The target is a peptidyl-prolyl cis-trans isomerase from a Planctomycetaceae bacterium.

Target sequence: MTESTTKTIDFGDCVQIHYTSKSLEGSIIETSARRDPFEFIVGADDVVPGLSKGLIGLSQGDKHSLAIPADQAFGKHNPDLIQSVSRLFVRQNVQAGDQLIAEVEGAPLDVWVQKVFEDEVQLDANHPLAGETLLIDIEIVHVESAEAAQTG

Starting antibody Fv, each chain numbered sequentially: VH: QVQLVQSGAEVKKPGSSVKVSCKASGGTLSNSVVSWVRQAPGQGLEWMGWIDPSSGDTNYAQKFQGRVIITADESSNTAYMELNSLKSEDTAVYYCAKREKLNRNPLVKKKPEYKVIWGQGTMVTVSS VL: DIVLTQTPLSLPVSLGDQASISCRSSQSIVDISGTILLHWYLQKPGQSPKLLIYKVSNRASGVPDRFSGSGSGTDFTLKISRVEAEDLGVYFCSQDNMVMQTTFGAGTKLELK

Structure prediction before any mutation:
């Protein structure tokens, strides 16, 4: 019996995955285990290239592990993303390590309080894991070929 | 698609308080920042503060510090603005507005879009 | 404190005219990444403000290309190449600081002569 033909993932296919992202030390950062699978088009601009490339040739039901380099994960540490704001513009009880909302590239984003001075608060828009490789464990839940498109 | 629906007009006496509600439909507030902006009759817009509904974190304009309380209830998908010790100069239309937060999911490489959704406004009149 | 100064406060026009509105910030303000968060709104009587231009020069969805924004540093301009009747109303500039605090200009009323 040699007929078992399994669809393999190729560029342009729609896939659904479950994933768990981890630091190099093995600490879990995020998981889809209690949520719906993550769905995307392989090779699309809205997902990181390392994810798309890592899935090529896999099939539904396969499990796979990827290492995502820092520049495709939380980014390299960028000292220009550490900026000060007047103490008057933040709440009085702010402490180092607190998360605040700030504008980054024109979008509201959680940032971290680096230091609190008498007149200023130093904010850091770098993720705490900036500069680190991200490990991702993946399970392929579903694969739909790009050619399978149907108009109704 | 997402709409913000505010509570109805209110008439208040000086010294009292008002609490205006802002309910989201067609989406959630939990991934948003909700701002409150007011406009006195014939005047410009004045920012009052914002809340992050998921954390409860707030930021208030200095002018309103101590008089304004902004809250949110994720279970009812509603934000609130309470203004205390009302004066006649607090007569205005009060607006809520929301912006989506960008989350830090490293698998998604989505460029930010600037989008603001406004409520219809709530007239608050302060008179004796 | 940031102050946004709009000029003129009233701009009488005929339909088809070019219109230009200035917004000057009292200081140069950028977000954490260095982005200028200067925006333009149109408000018609009895309505909520409607976003026209964001981040200095980007048109919001559905905004006609006769609207354009420009500027840098502290000096910003909104232009309407050919005013139409639906363009009448009050125009506001706004600027967000690094922690999402917003300042608004006083407004410019675009009205028929």
């Amino acid at each position: 019996m040699t007929e078992s033909t399994t669809k393999t993932i190729d560029f342009g296919d729609c896939v659904q995955i479950h994933y768990t992202s981890k630091s190099l030390e093995g600490s879990i950062i995020e998981t889809s285990a209690r949520r719906d699978p993550f769905e995307f088009i392989v090779g699309a601009d809205d997902v990181v290239p390392g994810l798309s490339k890592g899935l090529i040739g896999l099939s539904q039901g396969d499990k796979h592990s990827l290492a995502i380099p820092a520049d495709q994960a939380f980014g390299k540490h960028n000292p220009d993303l550490i900026q000060s704001v007047s103490r008057l513009f933040v709440r009085q009880n702010v402490q180092a390590g607190d998360q605040l909302i700030a504008e980054v590239e024109g979008a509201p984003l959680d940032v971290w309080v680096q230091k609190v001075f008498e007149d200023e608060v130093q904010l850091d828009a770098n993720h705490p894991l900036a500069g680190e490789t991200l490990l991702i464990d993946i399970e392929i839940v579903h694969v739909e070929s790009a050619e399978a498109a149907q108009t109704g | 698609q997402v709409q913000l629906v505010q509570s109805g007009a209110e008439v208040k006496k000086p010294g009292s308080s008002v609490k205006v509600s802002c309910k989201a439909s067609g989406g959630t507030l939990s991934n948003s920042v909700v701002s409150w902006v007011r406009q006195a009759p014939g005047q410009g817009l004045e920012w009052m503060g914002w809340i992050d509904p998921s954390s409860g974190d707030t930021n208030y304009a200095q002018k309103f510090q101590g008089r304004v309380i902004i809250t949110a209830d994720e279970s009812s998908n509603t934000a609130y603005m309470e203004l205390n010790s009302l004066k006649s100069e607090d007569t205005a239309v009060y607006y809520c507005a929301k912006r989506e937060k960008l989350n830090r999911n490293p698998l998604v490489k989505k460029k930010p879009e600037y989008k603001v959704i406004w409520g219809q406004g709530t007239m608050v009149t302060v008179s004796s | 404190d940031i102050v946004l100064t709009q000029t003129p406060l009233s701009l009488p026009v005929s339909l088809g005219d070019q219109a230009s509105i200035s917004c000057r910030s009292s200081q140069s303000i950028v977000d954490i990444s260095g982005t200028i968060l200067l925006h333009w709104y149109l408000q018609k009587p009895g309505q909520s403000p409607k976003l026209l231009i964001y981040k200095v020069s980007n048109r919001a969805s559905g905004v006609p290309d006769r609207f354009s924004g420009s500027g840098s540093g502290t000096d910003f301009t909104l232009k309407i190449s050919r005013v139409e009747a639906e363009d009448l109303g009050v125009y506001f500039c706004s600027q967000d600081n690094m922690v999402m605090q917003t300042t608004f200009g006083a407004g410019t009323k675009l009205e028929l002569k």

All structures and outcomes here are computed predictions, and none has been checked by experiment.

The first design, VH K109I + VL V99L, is predicted to weaken binding. VH I109 keeps the lysine's backbone hydrogen bond with target D46 and its contacts with target V47 and V48, while VL L99 still meets target V85 and F89. Small packing changes occur elsewhere, but they neither explain the setback nor show which edit causes it. The starting design remains the incumbent, the best so far.

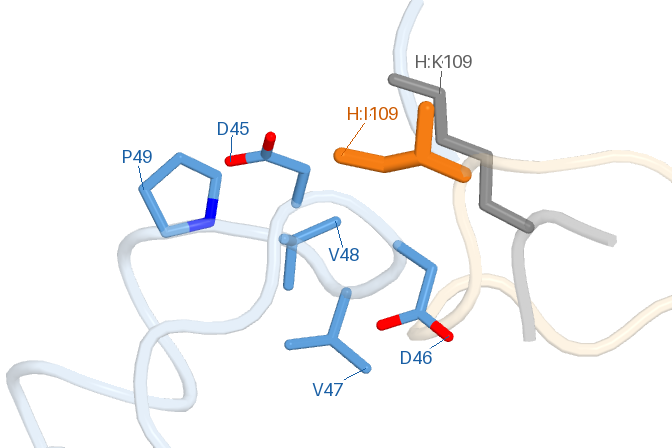
VH K109I beside target D45 to P49, with the old side chain gray, the new one orange and target residues blue. In every panel, a dashed line is a polar contact in that particular model; the text follows the consensus of the predictions, so the two can differ.

With VL D31N, the modelled interaction gets weaker. The CDR-L1 aspartate lies against target E103 and V104 and hydrogen-bonds to the backbone of target E105 and G106. Asparagine makes only a bond to the backbone of target E103, while neighboring VL I32 loses its own. The amide may fit this turn less well than the carboxylate.

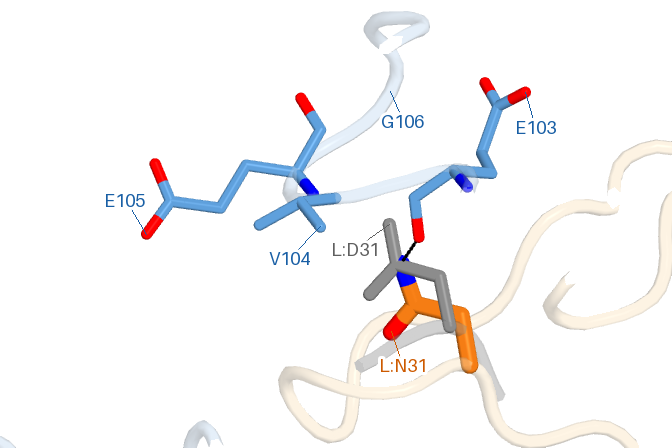
VL D31N next to target E103, V104, E105 and G106.

VH K109W comes out behind in the prediction. The indole rests on target F74 and H127, giving up the backbone bond with target D46 and the contacts with target V47 and V48. VH R104 also loses touch with target W112 and H127, suggesting that the bulky ring rearranges this part of CDR-H3.

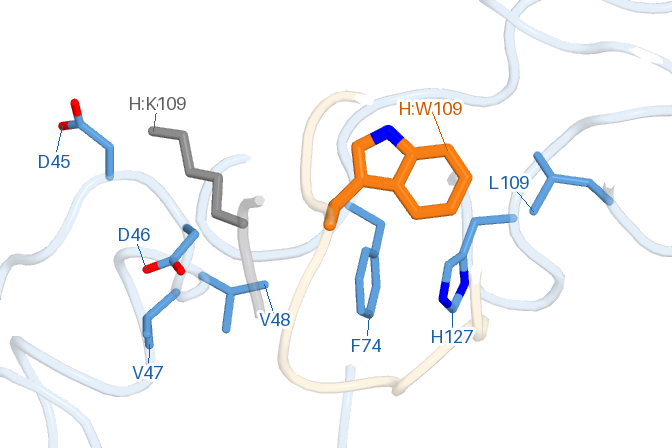
VH K109W among target D46, V47, V48, F74 and H127.

VH W50F is predicted to be neutral and is not kept. Either aromatic side chain in CDR-H2 leans on target I101, so the smaller ring appears sufficient for this hydrophobic contact.

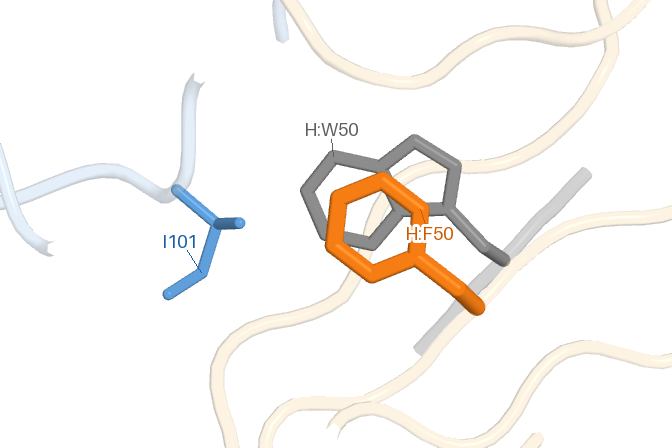
VH W50F facing target I101.

The modelled interface improves with VH D57E + VH L107P, and this design becomes the incumbent. In CDR-H2, the longer glutamate preserves the salt bridge with target R91 and adds packing against it. In CDR-H3, proline gives up target F38 but retains the leucine's contacts with target Y19, L51 and I136 and its backbone bond with target V48. Next door, the backbone of VH P106 gains a bond to target S21. Consecutive prolines may stiffen the loop in a shape that suits this hydrophobic patch, although neither edit can be credited separately.

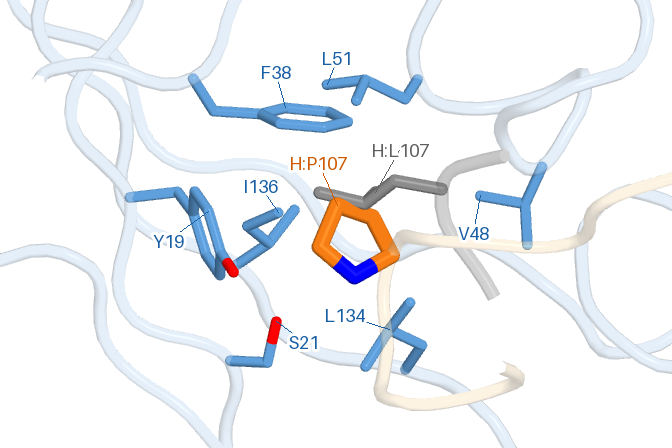
VH L107P amid target Y19, S21, F38, V48, L51 and I136.

VH P107T is predicted to weaken binding sharply. Threonine only grazes target D46 and V47, and the proline's hydrophobic contacts and backbone bond with target V48 disappear. A polar, beta-branched residue seems unable to seat the loop where both leucine and proline can.

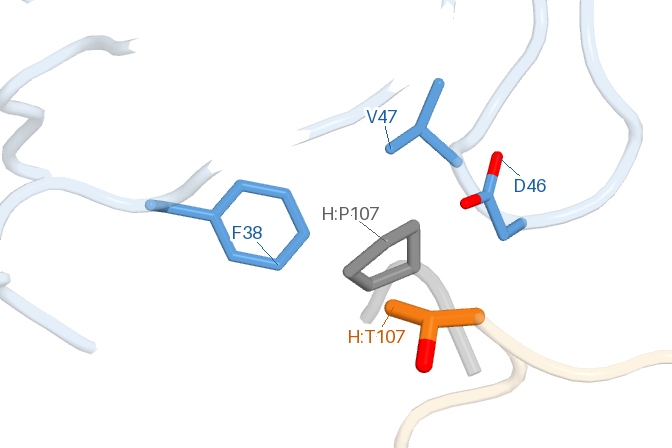
VH P107T near target F38, D46 and V47, with the old binder laid onto the new pose.

For VH N105G, the modelled interface deteriorates. The asparagine's packing against target E30 gives way to a hydrogen bond from the glycine backbone, and VH K109 loses its contacts with target A73 and F74. The freedom that glycine brings may loosen the loop beyond the edited position.

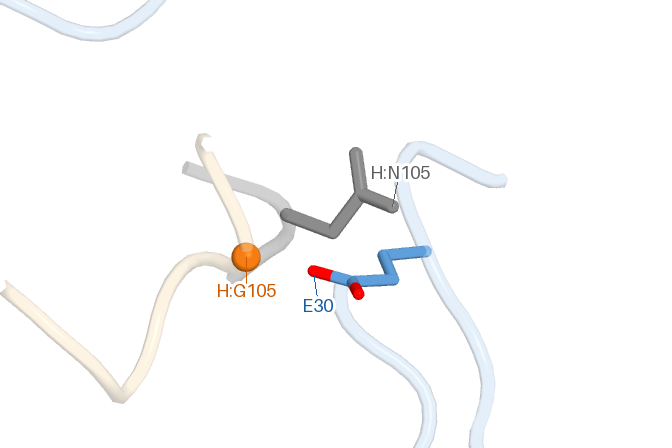
VH N105G alongside target E30.

VH P106N + VH V108H comes out far behind in the prediction. VH P106 nestles among target I29, F74, L129 and L134, whereas asparagine merely brushes target Y19, E30 and F74 and lacks the bond to target S21. VH H108 still meets target F38, as valine does. The contacts point to the lost proline, but the histidine may contribute.

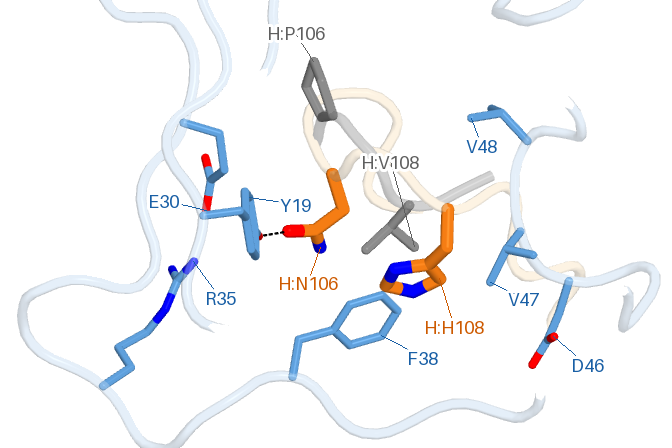
VH P106N + VH V108H with target Y19, E30, R35, F38 and D46 to V48.

VL D31T + VL D96S leaves predicted binding about the same, and the incumbent stands. Neither new residue holds a stable contact. Threonine forfeits the interactions with target E103 to G106, while serine removes a negative charge close to target E103. Relief of repulsion might offset the lost contacts, but the pair does not establish this.

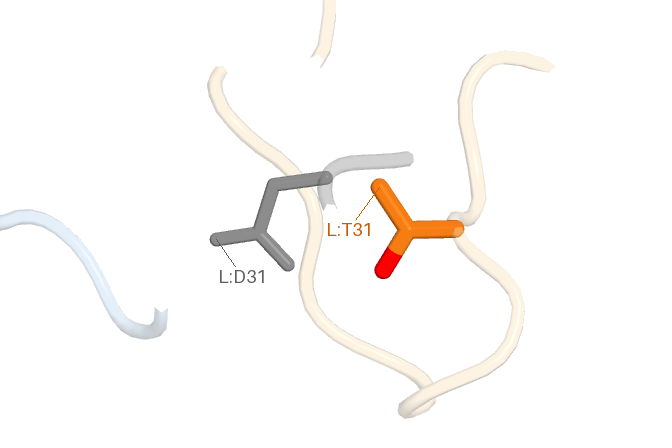
VL D31T, with the old binder laid onto the new pose and no target residue close enough to draw.

With VH W50M, the modelled interaction is essentially unchanged, so tryptophan stays. Methionine covers target I101 just as tryptophan and phenylalanine do, which suggests that nonpolar surface matters here more than aromaticity.

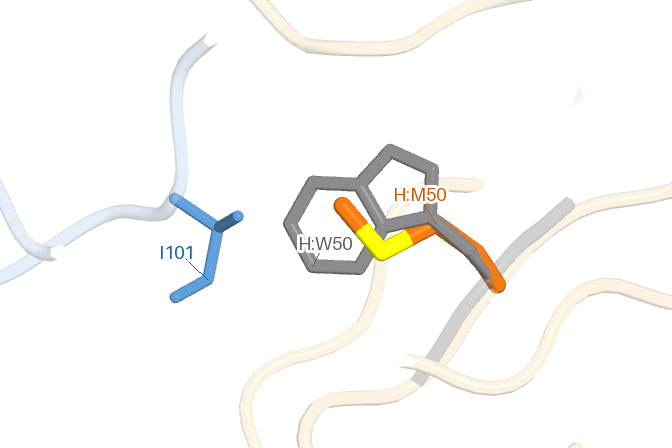
VH W50M beside target I101.

VH K101E + VL D96N is predicted to be strongly deleterious. No reliable bound arrangement emerges, so the new contacts cannot be read. In the incumbent, VH K101 touches target P108 and forms a salt bridge with target D110. Glutamate would turn that attraction into repulsion, a plausible cause, though its effect cannot be separated from that of neutralizing VL D96 near target E103.

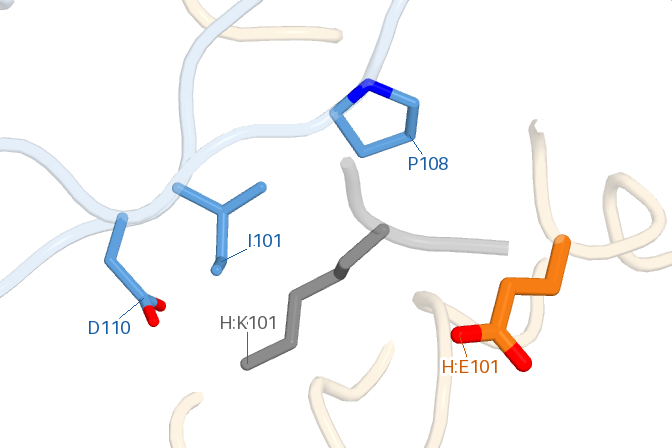
VH K101E laid onto the earlier design's pose, near target I101, P108 and D110.

VH R99F is predicted to strengthen binding and is carried forward in the new incumbent. At the base of CDR-H3, phenylalanine keeps the contact with target P108 while surrendering the arginine's salt bridge to target E103 and hydrogen bond to the target G106 backbone. Elsewhere, VL K55 gains a salt bridge with target E105, and VH P112 reaches target V104. Aromatic rings stack well on proline, and the arginine's polar bonds may not repay the cost of shielding its charge from water.

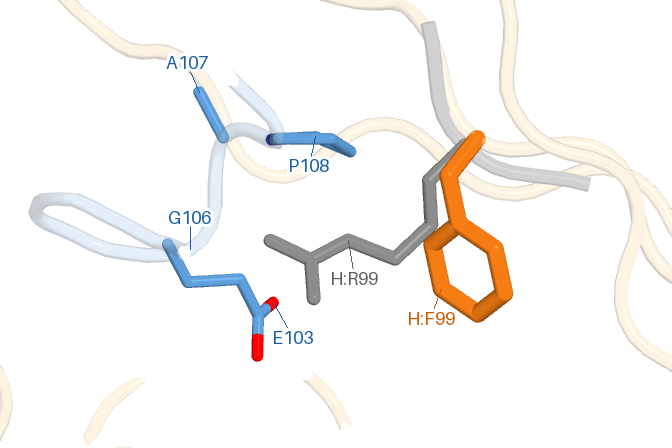
VH R99F next to target E103, G106, A107 and P108.

The modelled interaction gets much weaker with VH R104F + VH P107L. Phenylalanine lies against target W112, H127 and P128 but lacks the arginine's hydrogen bonds with target A125 and H127. Leucine reaches target F38 and misses target I136, while VH P106 loses target S21, I29 and H127. Leucine occupies this patch in the starting design, so lost polar anchoring may matter alongside lost rigidity, in unknown proportions.

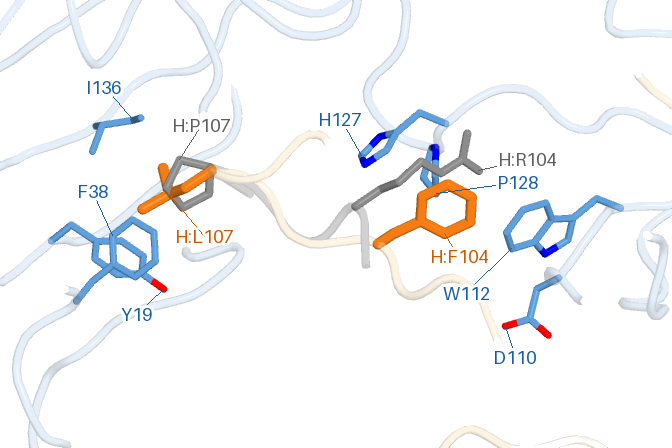
VH R104F + VH P107L among target Y19, F38, W112, H127, P128 and I136.

VH P106V falls far behind the incumbent in the prediction. Valine retains target F74 and L134 but loses target I29, H127 and L129, and its backbone bond moves from target S21 to Y19. VH P107 also slips off target I136. Hydrophobicity alone appears insufficient, and the proline ring probably sets the shape of the loop.

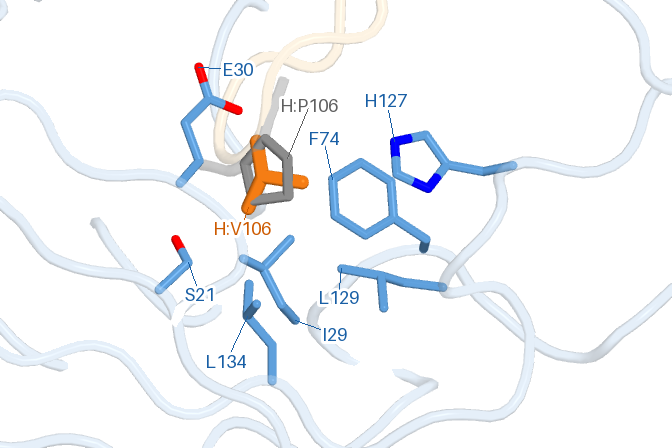
VH P106V surrounded by target S21, I29, F74, H127, L129 and L134.

With VL M100P, the modelled interface deteriorates markedly. The CDR-L3 methionine spans target E103 and P108, whereas proline contacts target I101 to E103 and no longer reaches target P108. The bond from VH N59 to the target F89 backbone also goes. Here proline may be too short, or its backbone too constrained.

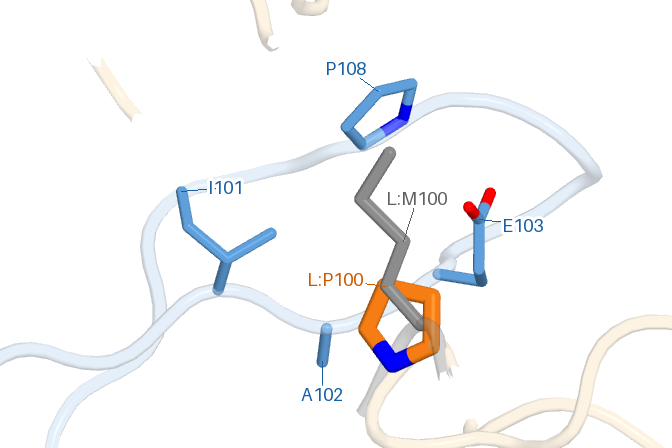
VL M100P facing target I101, A102, E103 and P108.

VL L37A is predicted to weaken binding greatly. The CDR-L1 leucine supports target E103, E105 and G106, while alanine scarcely reaches even the first. The salt bridges from VL K55 to target E105 and from VH K111 to target D45 vanish too, suggesting that leucine's bulk helps position the wider interface.

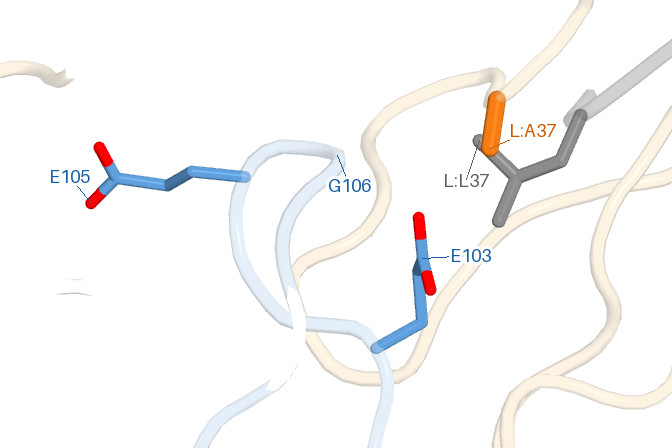
VL L37A beside target E103, E105 and G106.

The best design overall is VH D57E + VH L107P + VH R99F. It comes out far ahead of the start in the prediction, with a confidently modelled interface.

Final sequence: VH: QVQLVQSGAEVKKPGSSVKVSCKASGGTLSNSVVSWVRQAPGQGLEWMGWIDPSSGETNYAQKFQGRVIITADESSNTAYMELNSLKSEDTAVYYCAKFEKLNRNPPVKKKPEYKVIWGQGTMVTVSS VL: DIVLTQTPLSLPVSLGDQASISCRSSQSIVDISGTILLHWYLQKPGQSPKLLIYKVSNRASGVPDRFSGSGSGTDFTLKISRVEAEDLGVYFCSQDNMVMQTTFGAGTKLELK

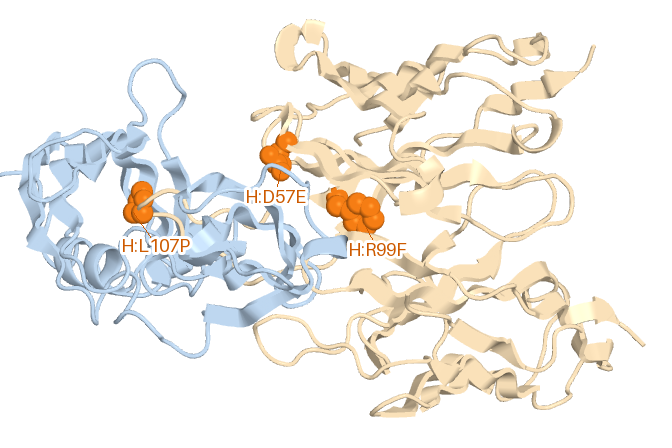
The whole final complex, with the target pale blue, the binder pale orange and the side chains that differ from the start as orange spheres.

Against this target, the predictions favor a constrained, nonpolar CDR-H3 tip. Proline at VH 106 fits among target I29, F74, L129 and L134, and proline at VH 107 covers target Y19, L51 and I136 while making a backbone bond with target V48. The target stretch from E103 to P108 is best served by substantial hydrophobic side chains, namely VH F99, VL L37 and VL M100, with VL D31 bonding to its backbone. The favored design also pairs VH K101 with target D110 and VH E57 with target R91, and keeps the hydrogen bonds of VH R104, though the evidence for these three comes only from paired edits. VH 50 is more permissive, accepting tryptophan, phenylalanine or methionine against target I101.

The predictions disfavor polar or beta-branched replacements for the two prolines, glycine at VH 105, tryptophan at VH 109, asparagine at VL 31, loss of reach at VL 37 or VL 100, and probably an acid facing target D110. They also show that a salt bridge can be worth giving up, as at VH 99, when a nonpolar side chain preserves the packing.